Side-chain requirements of a minibinder for an archaeal peptidase S74 domain-containing protein

The site on this archaeal peptidase S74 domain-containing protein posed a problem of mixed chemistry. It was largely helical, with leucines interspersed among glutamates, arginines and a lysine, so a binder had to cover an elongated nonpolar surface while accommodating charges of both signs. All structures and binding outcomes described here were computed, and none was tested by experiment.

Target sequence, possibly one domain of the full protein: MVWAQVLPYRFSSEDMGRTVPTWRGRVEQEIERLVPYRRALSLDDCCNFDMMLHDVRARRAAGGMLPGQEEWKPMLLSMLLGAHQRIRVLEGRLESLERQLRDVGVLDVR

Starting binder, 87 residues: SEDEADAAAFRRALARAVVDDEAIEEMERLLLRRERRQYRRLERIMDALGLSPERQERIRALARRIHSAPPDELGGMVPLLERIIAQ

The binder had four helices. Helix 2 ran along the target from K73 to L107, helix 4 lay beside target R86 to L97, and helix 1 reached target L80 and H84. Below, residues belong to the binder unless assigned to the target. Each trial was compared with the working design, the best obtained up to that point.

Trial 1. For V19I+R41D+I45V+E82L, the predicted result was much poorer binding, and no reliable complex was obtained. In helix 2, R41 had lain across target L94 and E95 and paired with target E98, while I45 had covered target L97, E98 and L101. An aspartate at 41 probably faced repulsion from the glutamates. E82L also removed the charge that had paired with target R93, so the loss had several possible sources.

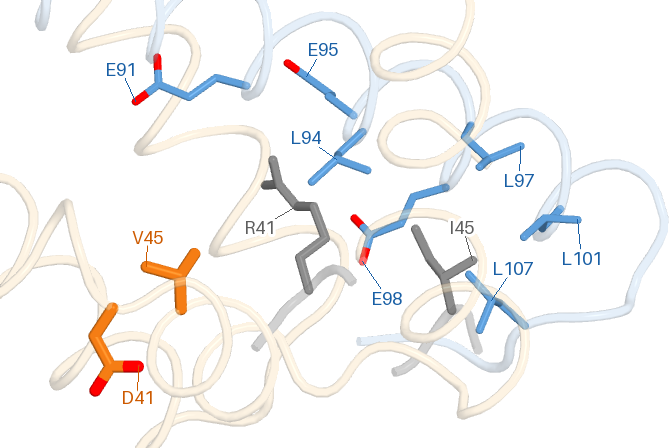
R41D and I45V, overlaid on the earlier pose near target L94, E98 and L101, with old side chains gray, new ones orange and target residues blue. Each close-up shows one of several predicted models, with close polar atoms joined by dashes; the discussion ignores those that don't recur across predictions.

Trial 2. Variant E26A+E28K+V78A showed essentially no change in predicted affinity and was not retained. Position 26 made no stable contact with either side chain, and K28 only grazed target L80. In helix 4, A78 kept the valine's contact with target R93 but lost target V89, which L74 picked up, perhaps in compensation.

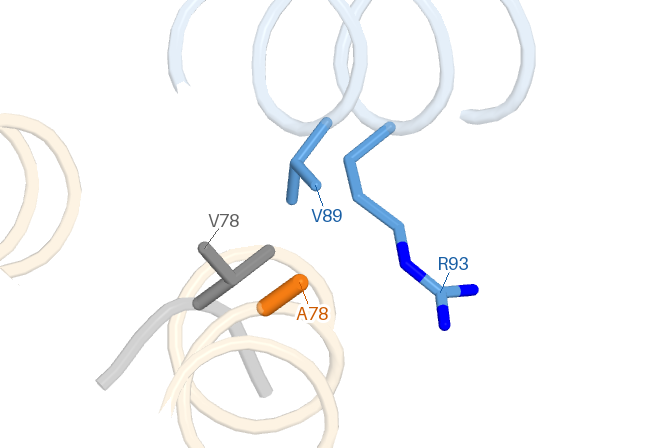
V78A beside target V89 and R93.

Trial 3. The modeled effect of A17P+R41E+A48E+E82R on binding was strongly negative, leaving the binder without a dependable placement. Two salt bridges had been replaced by potential like-charge pairs, E41 with target E98 and R82 with target R93. A48E also put a charge where alanine had met target L107. Any of these mismatches could have contributed.

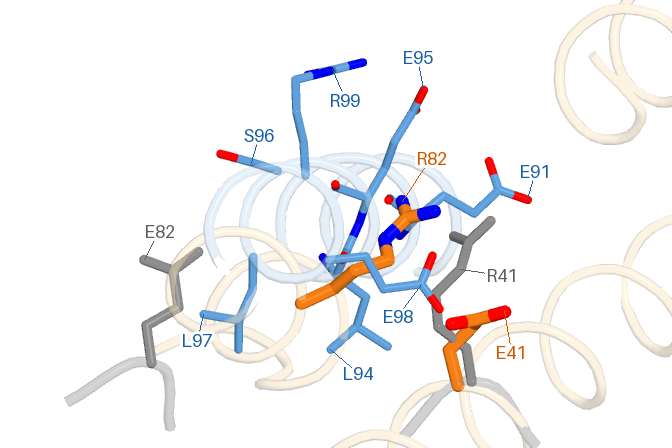
R41E and E82R, overlaid on the earlier pose near target E95, L97 and E98.

Trial 4. With A5E+F10Y+L49Q+P79D, predicted binding rose, and this variant became the working design. In helix 4, D79 formed a salt bridge with target R93, where proline had made no lasting contact. In helix 1, Y10 kept target H84 and exchanged target L80 for L81. Q49 still touched target L101, and E5 stayed clear of the interface. Loop residue V19 gained contacts with target L66, Q69 and K73. The added charge pair was a plausible benefit, although it was not isolated.

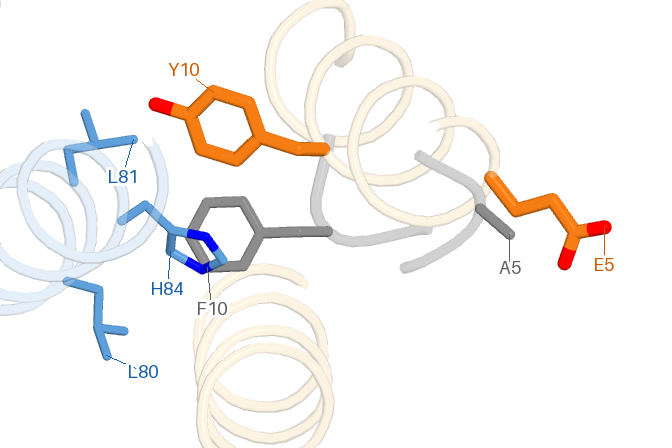
F10Y and A5E, with target L80, L81 and H84.

Trial 5. Y10F+E35L+Q38A+D79E led to poorer predicted binding. F10 returned to target L80, and L35 touched target I87 as glutamate had. A38 lost the glutamine's contacts with target I87 and E91, while E79, despite its charge, no longer bridged to target R93. V19 also lost its recent gains. The behavior of E79 suggested that side-chain length mattered as well as charge.

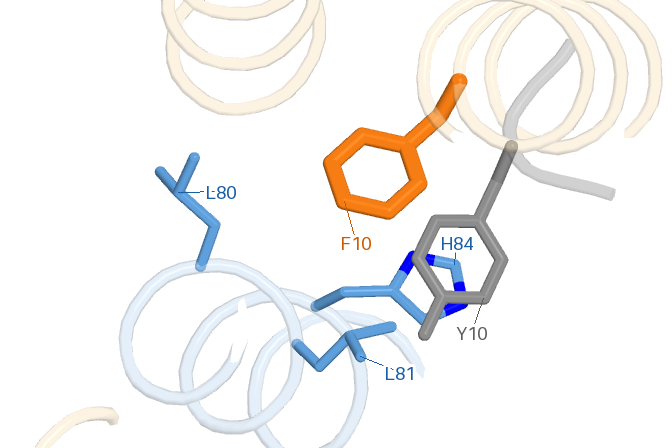
Y10F beside target L80, L81 and H84.

Trial 6. Variant I24F+L30I+S68V+A69Q suffered a large loss in computed affinity and gave no credible complex. Early in helix 2, I24 had rested on target K73 and L76, and L30 on target H84. Both replacements stayed nonpolar but changed shape, possibly spoiling the fit. Valine could not reproduce a hydroxyl hydrogen bond at 68, where helix 3 serine had bonded to target N48.

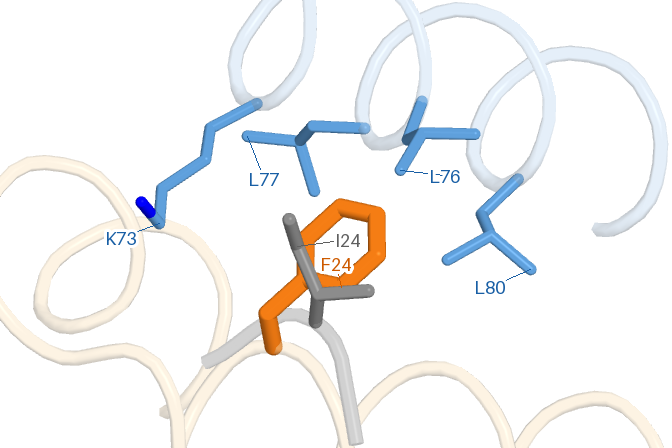
I24F, overlaid on the earlier pose near target K73, L76 and L77.

Trial 7. The effect of I24R+L31E+A69W+D79Y on predicted binding was severely negative, and the pose was uncertain. Arginine introduced a positive charge near target K73, and glutamate replaced a leucine that had covered target A83 and H84. Charging these nonpolar contacts was probably costly, although the bulk of W69 and the loss of the D79 charge were other candidates.

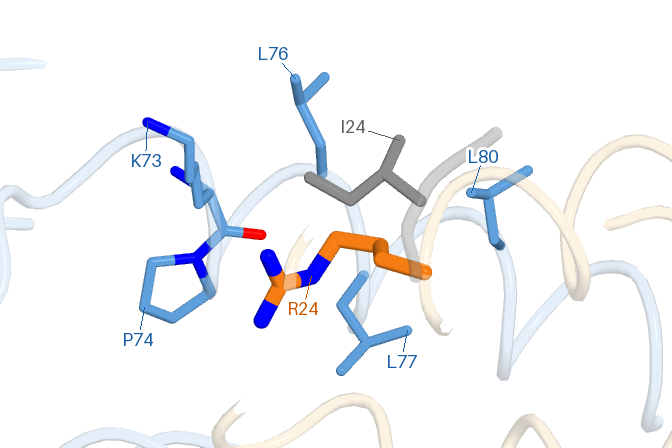
I24R, overlaid on the earlier pose near target K73, L76 and L77.

Trial 8. Given L42F+Q49H+S68E+A69T, modeled binding dropped sharply, with no trustworthy pose. L42 had met target L94, and Q49 target L101, so aromatic rings may have fitted poorly along this stretch of helix 2. S68E again replaced the small partner of target N48, and A69T added branching in the adjoining loop.

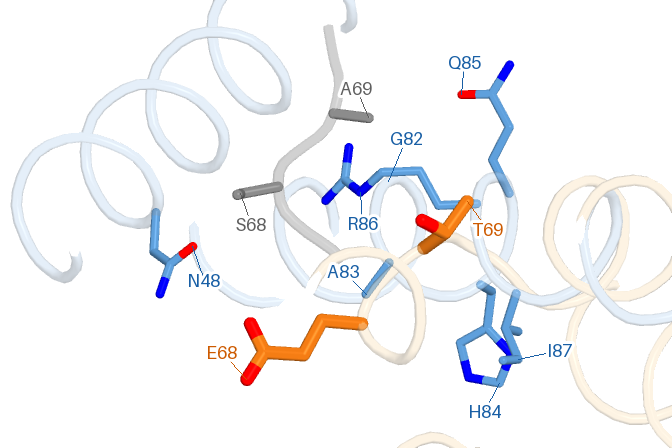
S68E and A69T, overlaid on the earlier pose near target N48 and R86.

Trial 9. For L31T+P71A+E82Y, binding was predicted to be far poorer, and the complex could not be placed reliably. Threonine offered less nonpolar surface than L31 had presented to target A83 and H84, and tyrosine lacked the charge that had paired E82 with target R93. P71 had only brushed the target, but may have helped to start helix 4.

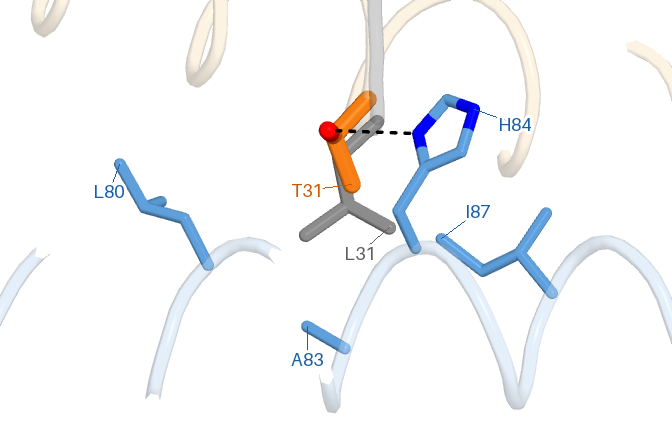
L31T beside target L80, A83, H84 and I87.

Trial 10. Variant R34Y+Q38N+R41S+S68W showed a steep loss in predicted affinity and no well-defined binding mode. R34 had hydrogen-bonded to target H84, lain on target I87 and paired with target E91; R41 had similarly combined packing with a bridge to target E98. Arginine suits such mixed surfaces because its aliphatic stem ends in a charge, a combination neither replacement offered. N38 also shortened a contacting side chain, and W68 added bulk near target N48.

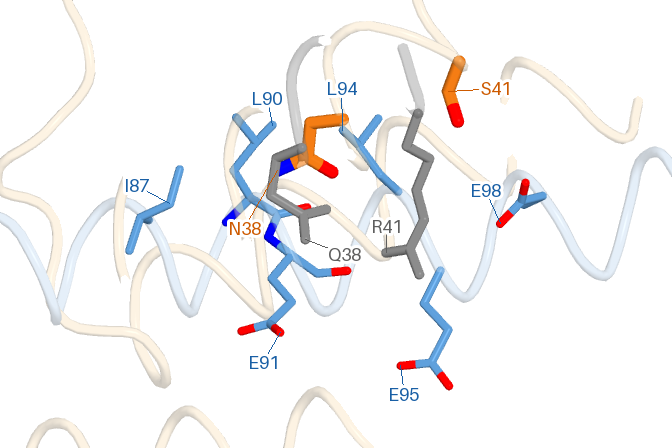
R41S and Q38N, overlaid on the earlier pose near target I87, E91, L94 and E98.

Trial 11. The computed effect of D3E+E28Q+E35F+E82Q was strongly negative, with no reliable pose. Three substitutions were conservative, but E82Q neutralized a partner of target R93, and E3 preserved an unfavorable charge near target E91 and E95. F35 brought a large ring to a position beside target I87. The earlier contacts did not settle which mattered.

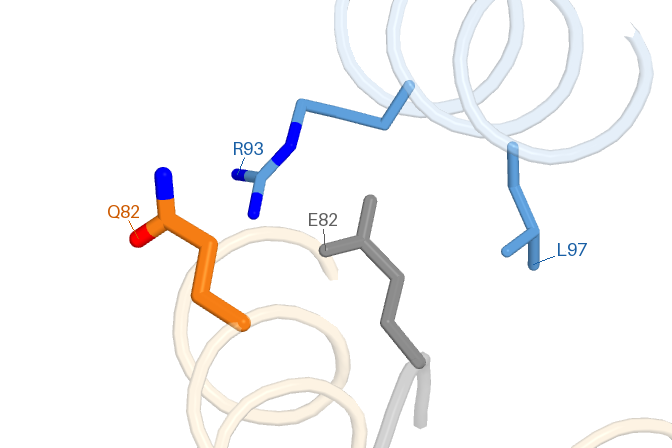
E82Q, overlaid on the earlier pose near target R93 and L97.

Trial 12. With D20F+E35D+R41Y+D79Y, predicted binding fell steeply, and the binder's placement was unresolved. D20 had been marginal to the interface, and E35 had touched target I87. The two tyrosines removed charges that had paired with target E98 and R93, which probably outweighed any packing their rings could supply.

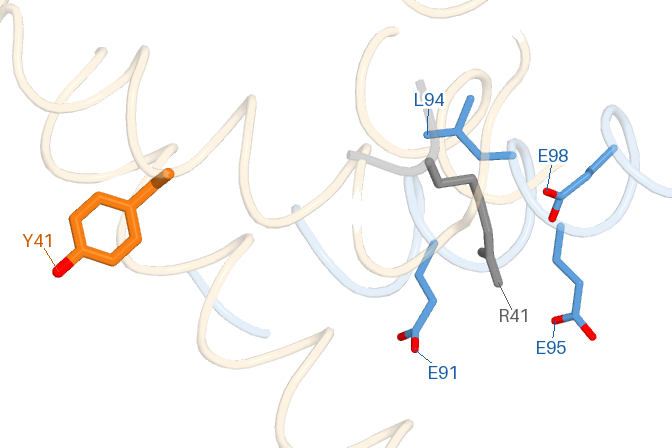
R41Y, overlaid on the earlier pose near target E91, L94, E95 and E98.

Trial 13. E28D+R41Y+P70I also gave much poorer predicted binding and no dependable complex. E28 had only skimmed target L80, whereas loop residue P70 had rested on target M51. The recurrence of R41Y, this time with D79 intact, strengthened the inference that arginine was important at 41, without proving it.

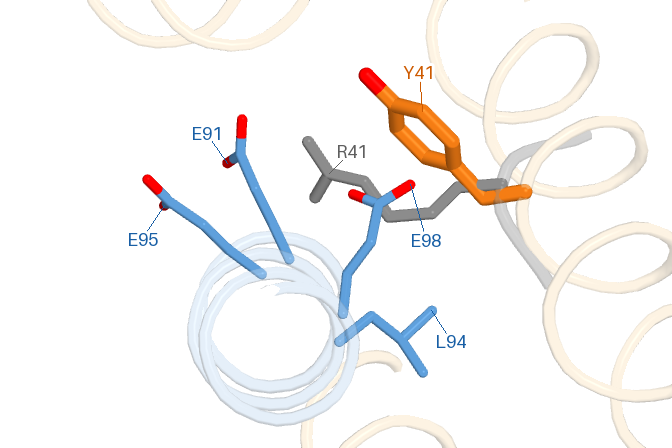
R41Y, overlaid on the earlier pose beside target L94, E95 and E98.

Trial 14. Variant D3H+M27F+P71Q showed a large loss in modeled affinity, although a pose was obtained. H3 removed the like-charge pairing with target E91 and E95. In helix 2, F27 kept the methionine's contacts with target L77, L80 and H84 and added target L81, while Q71 hydrogen-bonded to target Q85. These apparently favorable contacts did not explain the result.

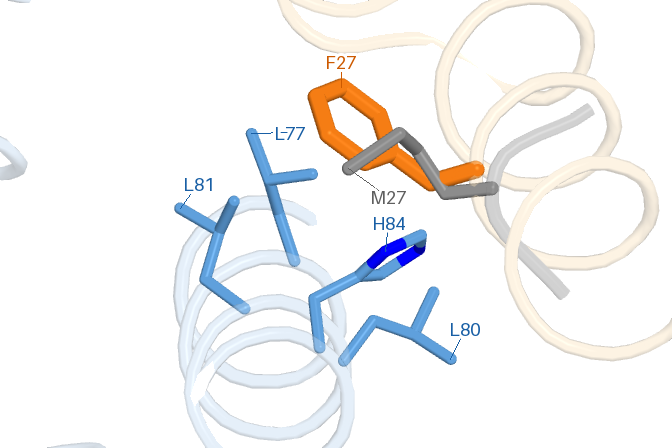
M27F beside target L77, L80, L81 and H84.

Trial 15. The predicted effect of L30F+Q38H+S68R on binding was markedly negative, and the pose was doubtful. Rings replaced flexible side chains that had met target H84, I87 and E91. Arginine, like the other replacements at 68, was larger than serine, suggesting that room beside target N48 might be limited.

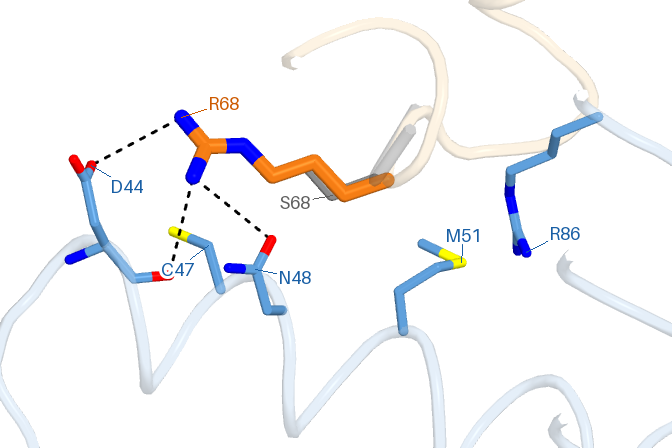
S68R with target D44, N48, M51 and R86.

Trial 16. Given D3N+E35I+I45R, computed binding dropped greatly, and no convincing complex emerged. I45 had packed against target L97 and E98. Arginine might have paired with that glutamate, but probably suited the neighboring leucines poorly. I35 also introduced a β-branched residue, generally less favorable in a helix, while N3 removed a repulsive charge without rescuing the variant.

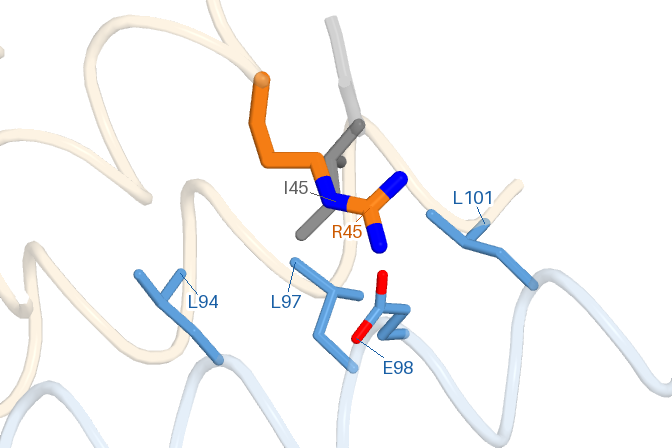
I45R, overlaid on the earlier pose near target L94, L97, E98 and L101.

Trial 17. For L14P+E35Q+V78A, the predicted result was improved binding, and the variant became the working design. In the loop after helix 1, P14 gave up the leucine's contact with target L81. Q35 and A78 maintained contact with target I87 and R93, respectively. Elsewhere, I45 gained target L94, and the A69 backbone hydrogen-bonded to target R86, although Y10, V19 and R41 each lost a contact. Because V78A had appeared in a neutral variant in trial 2, it seemed tolerated, and the gain may have reflected a subtle repositioning.

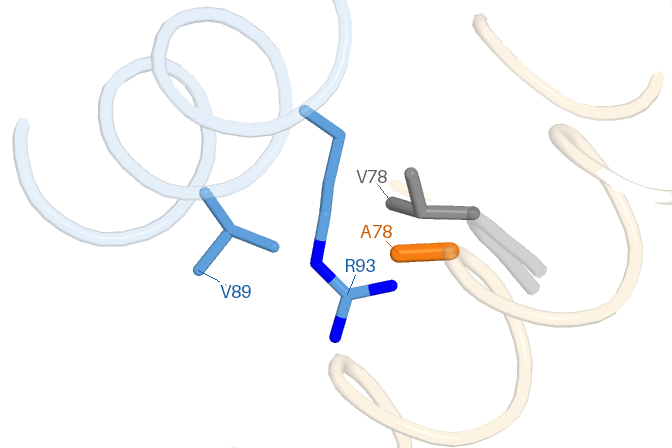
V78A next to target V89 and R93.

Trial 18. Variant V18Y+L30Q+A69L+P70D underwent a major loss in predicted affinity and lacked a reliable pose. V18 had been peripheral, but L30 and P70 had packed on target H84 and M51, and both became polar. Leucine could in principle keep the backbone bond of A69 to target R86, yet may have crowded this loop.

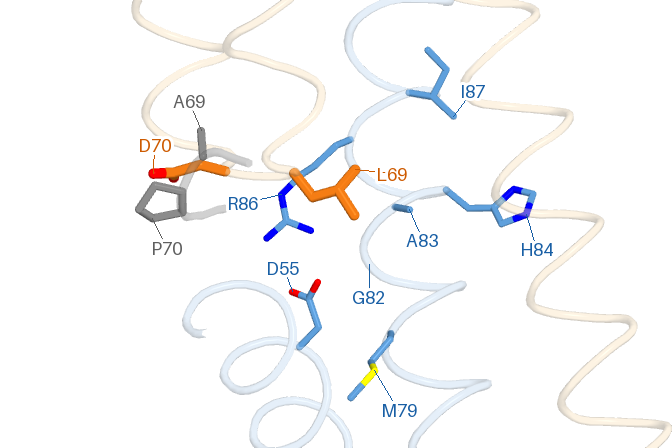
A69L and P70D, overlaid on the earlier pose near target D55, A83 and R86.

Trial 19. The modeled effect of R12E+M27A+Q38L+I66V on binding was negative. Position 12 remained away from the target. A27 retained target L80 and the backbone bond to target H84, but lost the methionine's packing on target L77, L81 and H84. L38 exchanged target I87 for L90 and L94, and V66 reached target L90, while I45 lost target L101. The new nonpolar contacts apparently did not compensate.

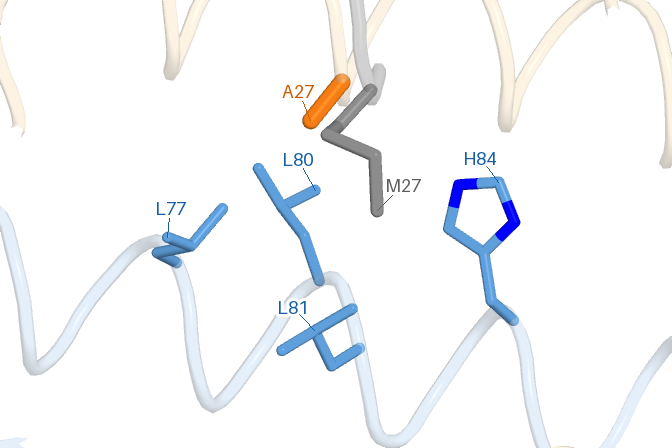
M27A beside target L77, L80, L81 and H84.

The best design was that of trial 17, carrying A5E+F10Y+L14P+E35Q+L49Q+V78A+P79D. It had a confidently modeled interface and was predicted to bind far better than the starting binder.

Final sequence: SEDEEDAAAYRRAPARAVVDDEAIEEMERLLLRRQRRQYRRLERIMDAQGLSPERQERIRALARRIHSAPPDELGGMADLLERIIAQ

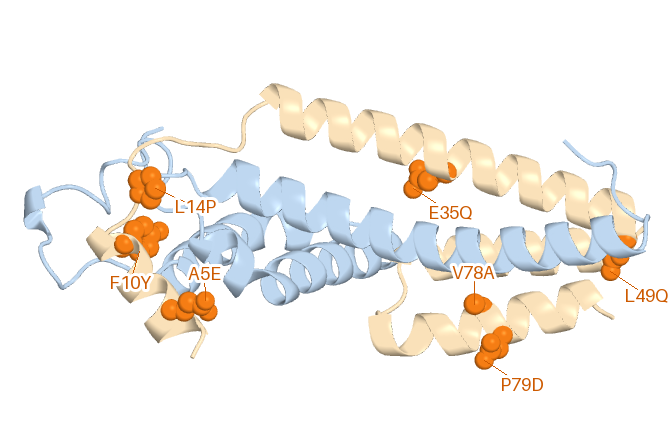
The final complex, with the target pale blue, the binder pale orange and side chains that differ from the start as orange spheres.

Overall, the predictions favored an interface carried by helices 2 and 4, although no substitution was tested alone. Helix 2 was best served by aliphatic or flexible nonpolar side chains: I24 and M27 against target L76 to L81, L30 and L31 around target H84, and L42 and I45 against target L94 to L101. Between them, Q35 and Q38 covered target I87. Charges were favored opposite their complements, with D21 at target K73, R34 at target E91, R41 and R44 at target E98, and D79 and E82 at target R93. Compact residues suited positions 68 to 71, near target N48, M51, H54 and R86. The predictions argued against removing or reversing the paired charges, placing polar or charged groups at 24, 30, 31 or 45, enlarging 68 or 69, and adding aromatic rings along the contact face of helix 2.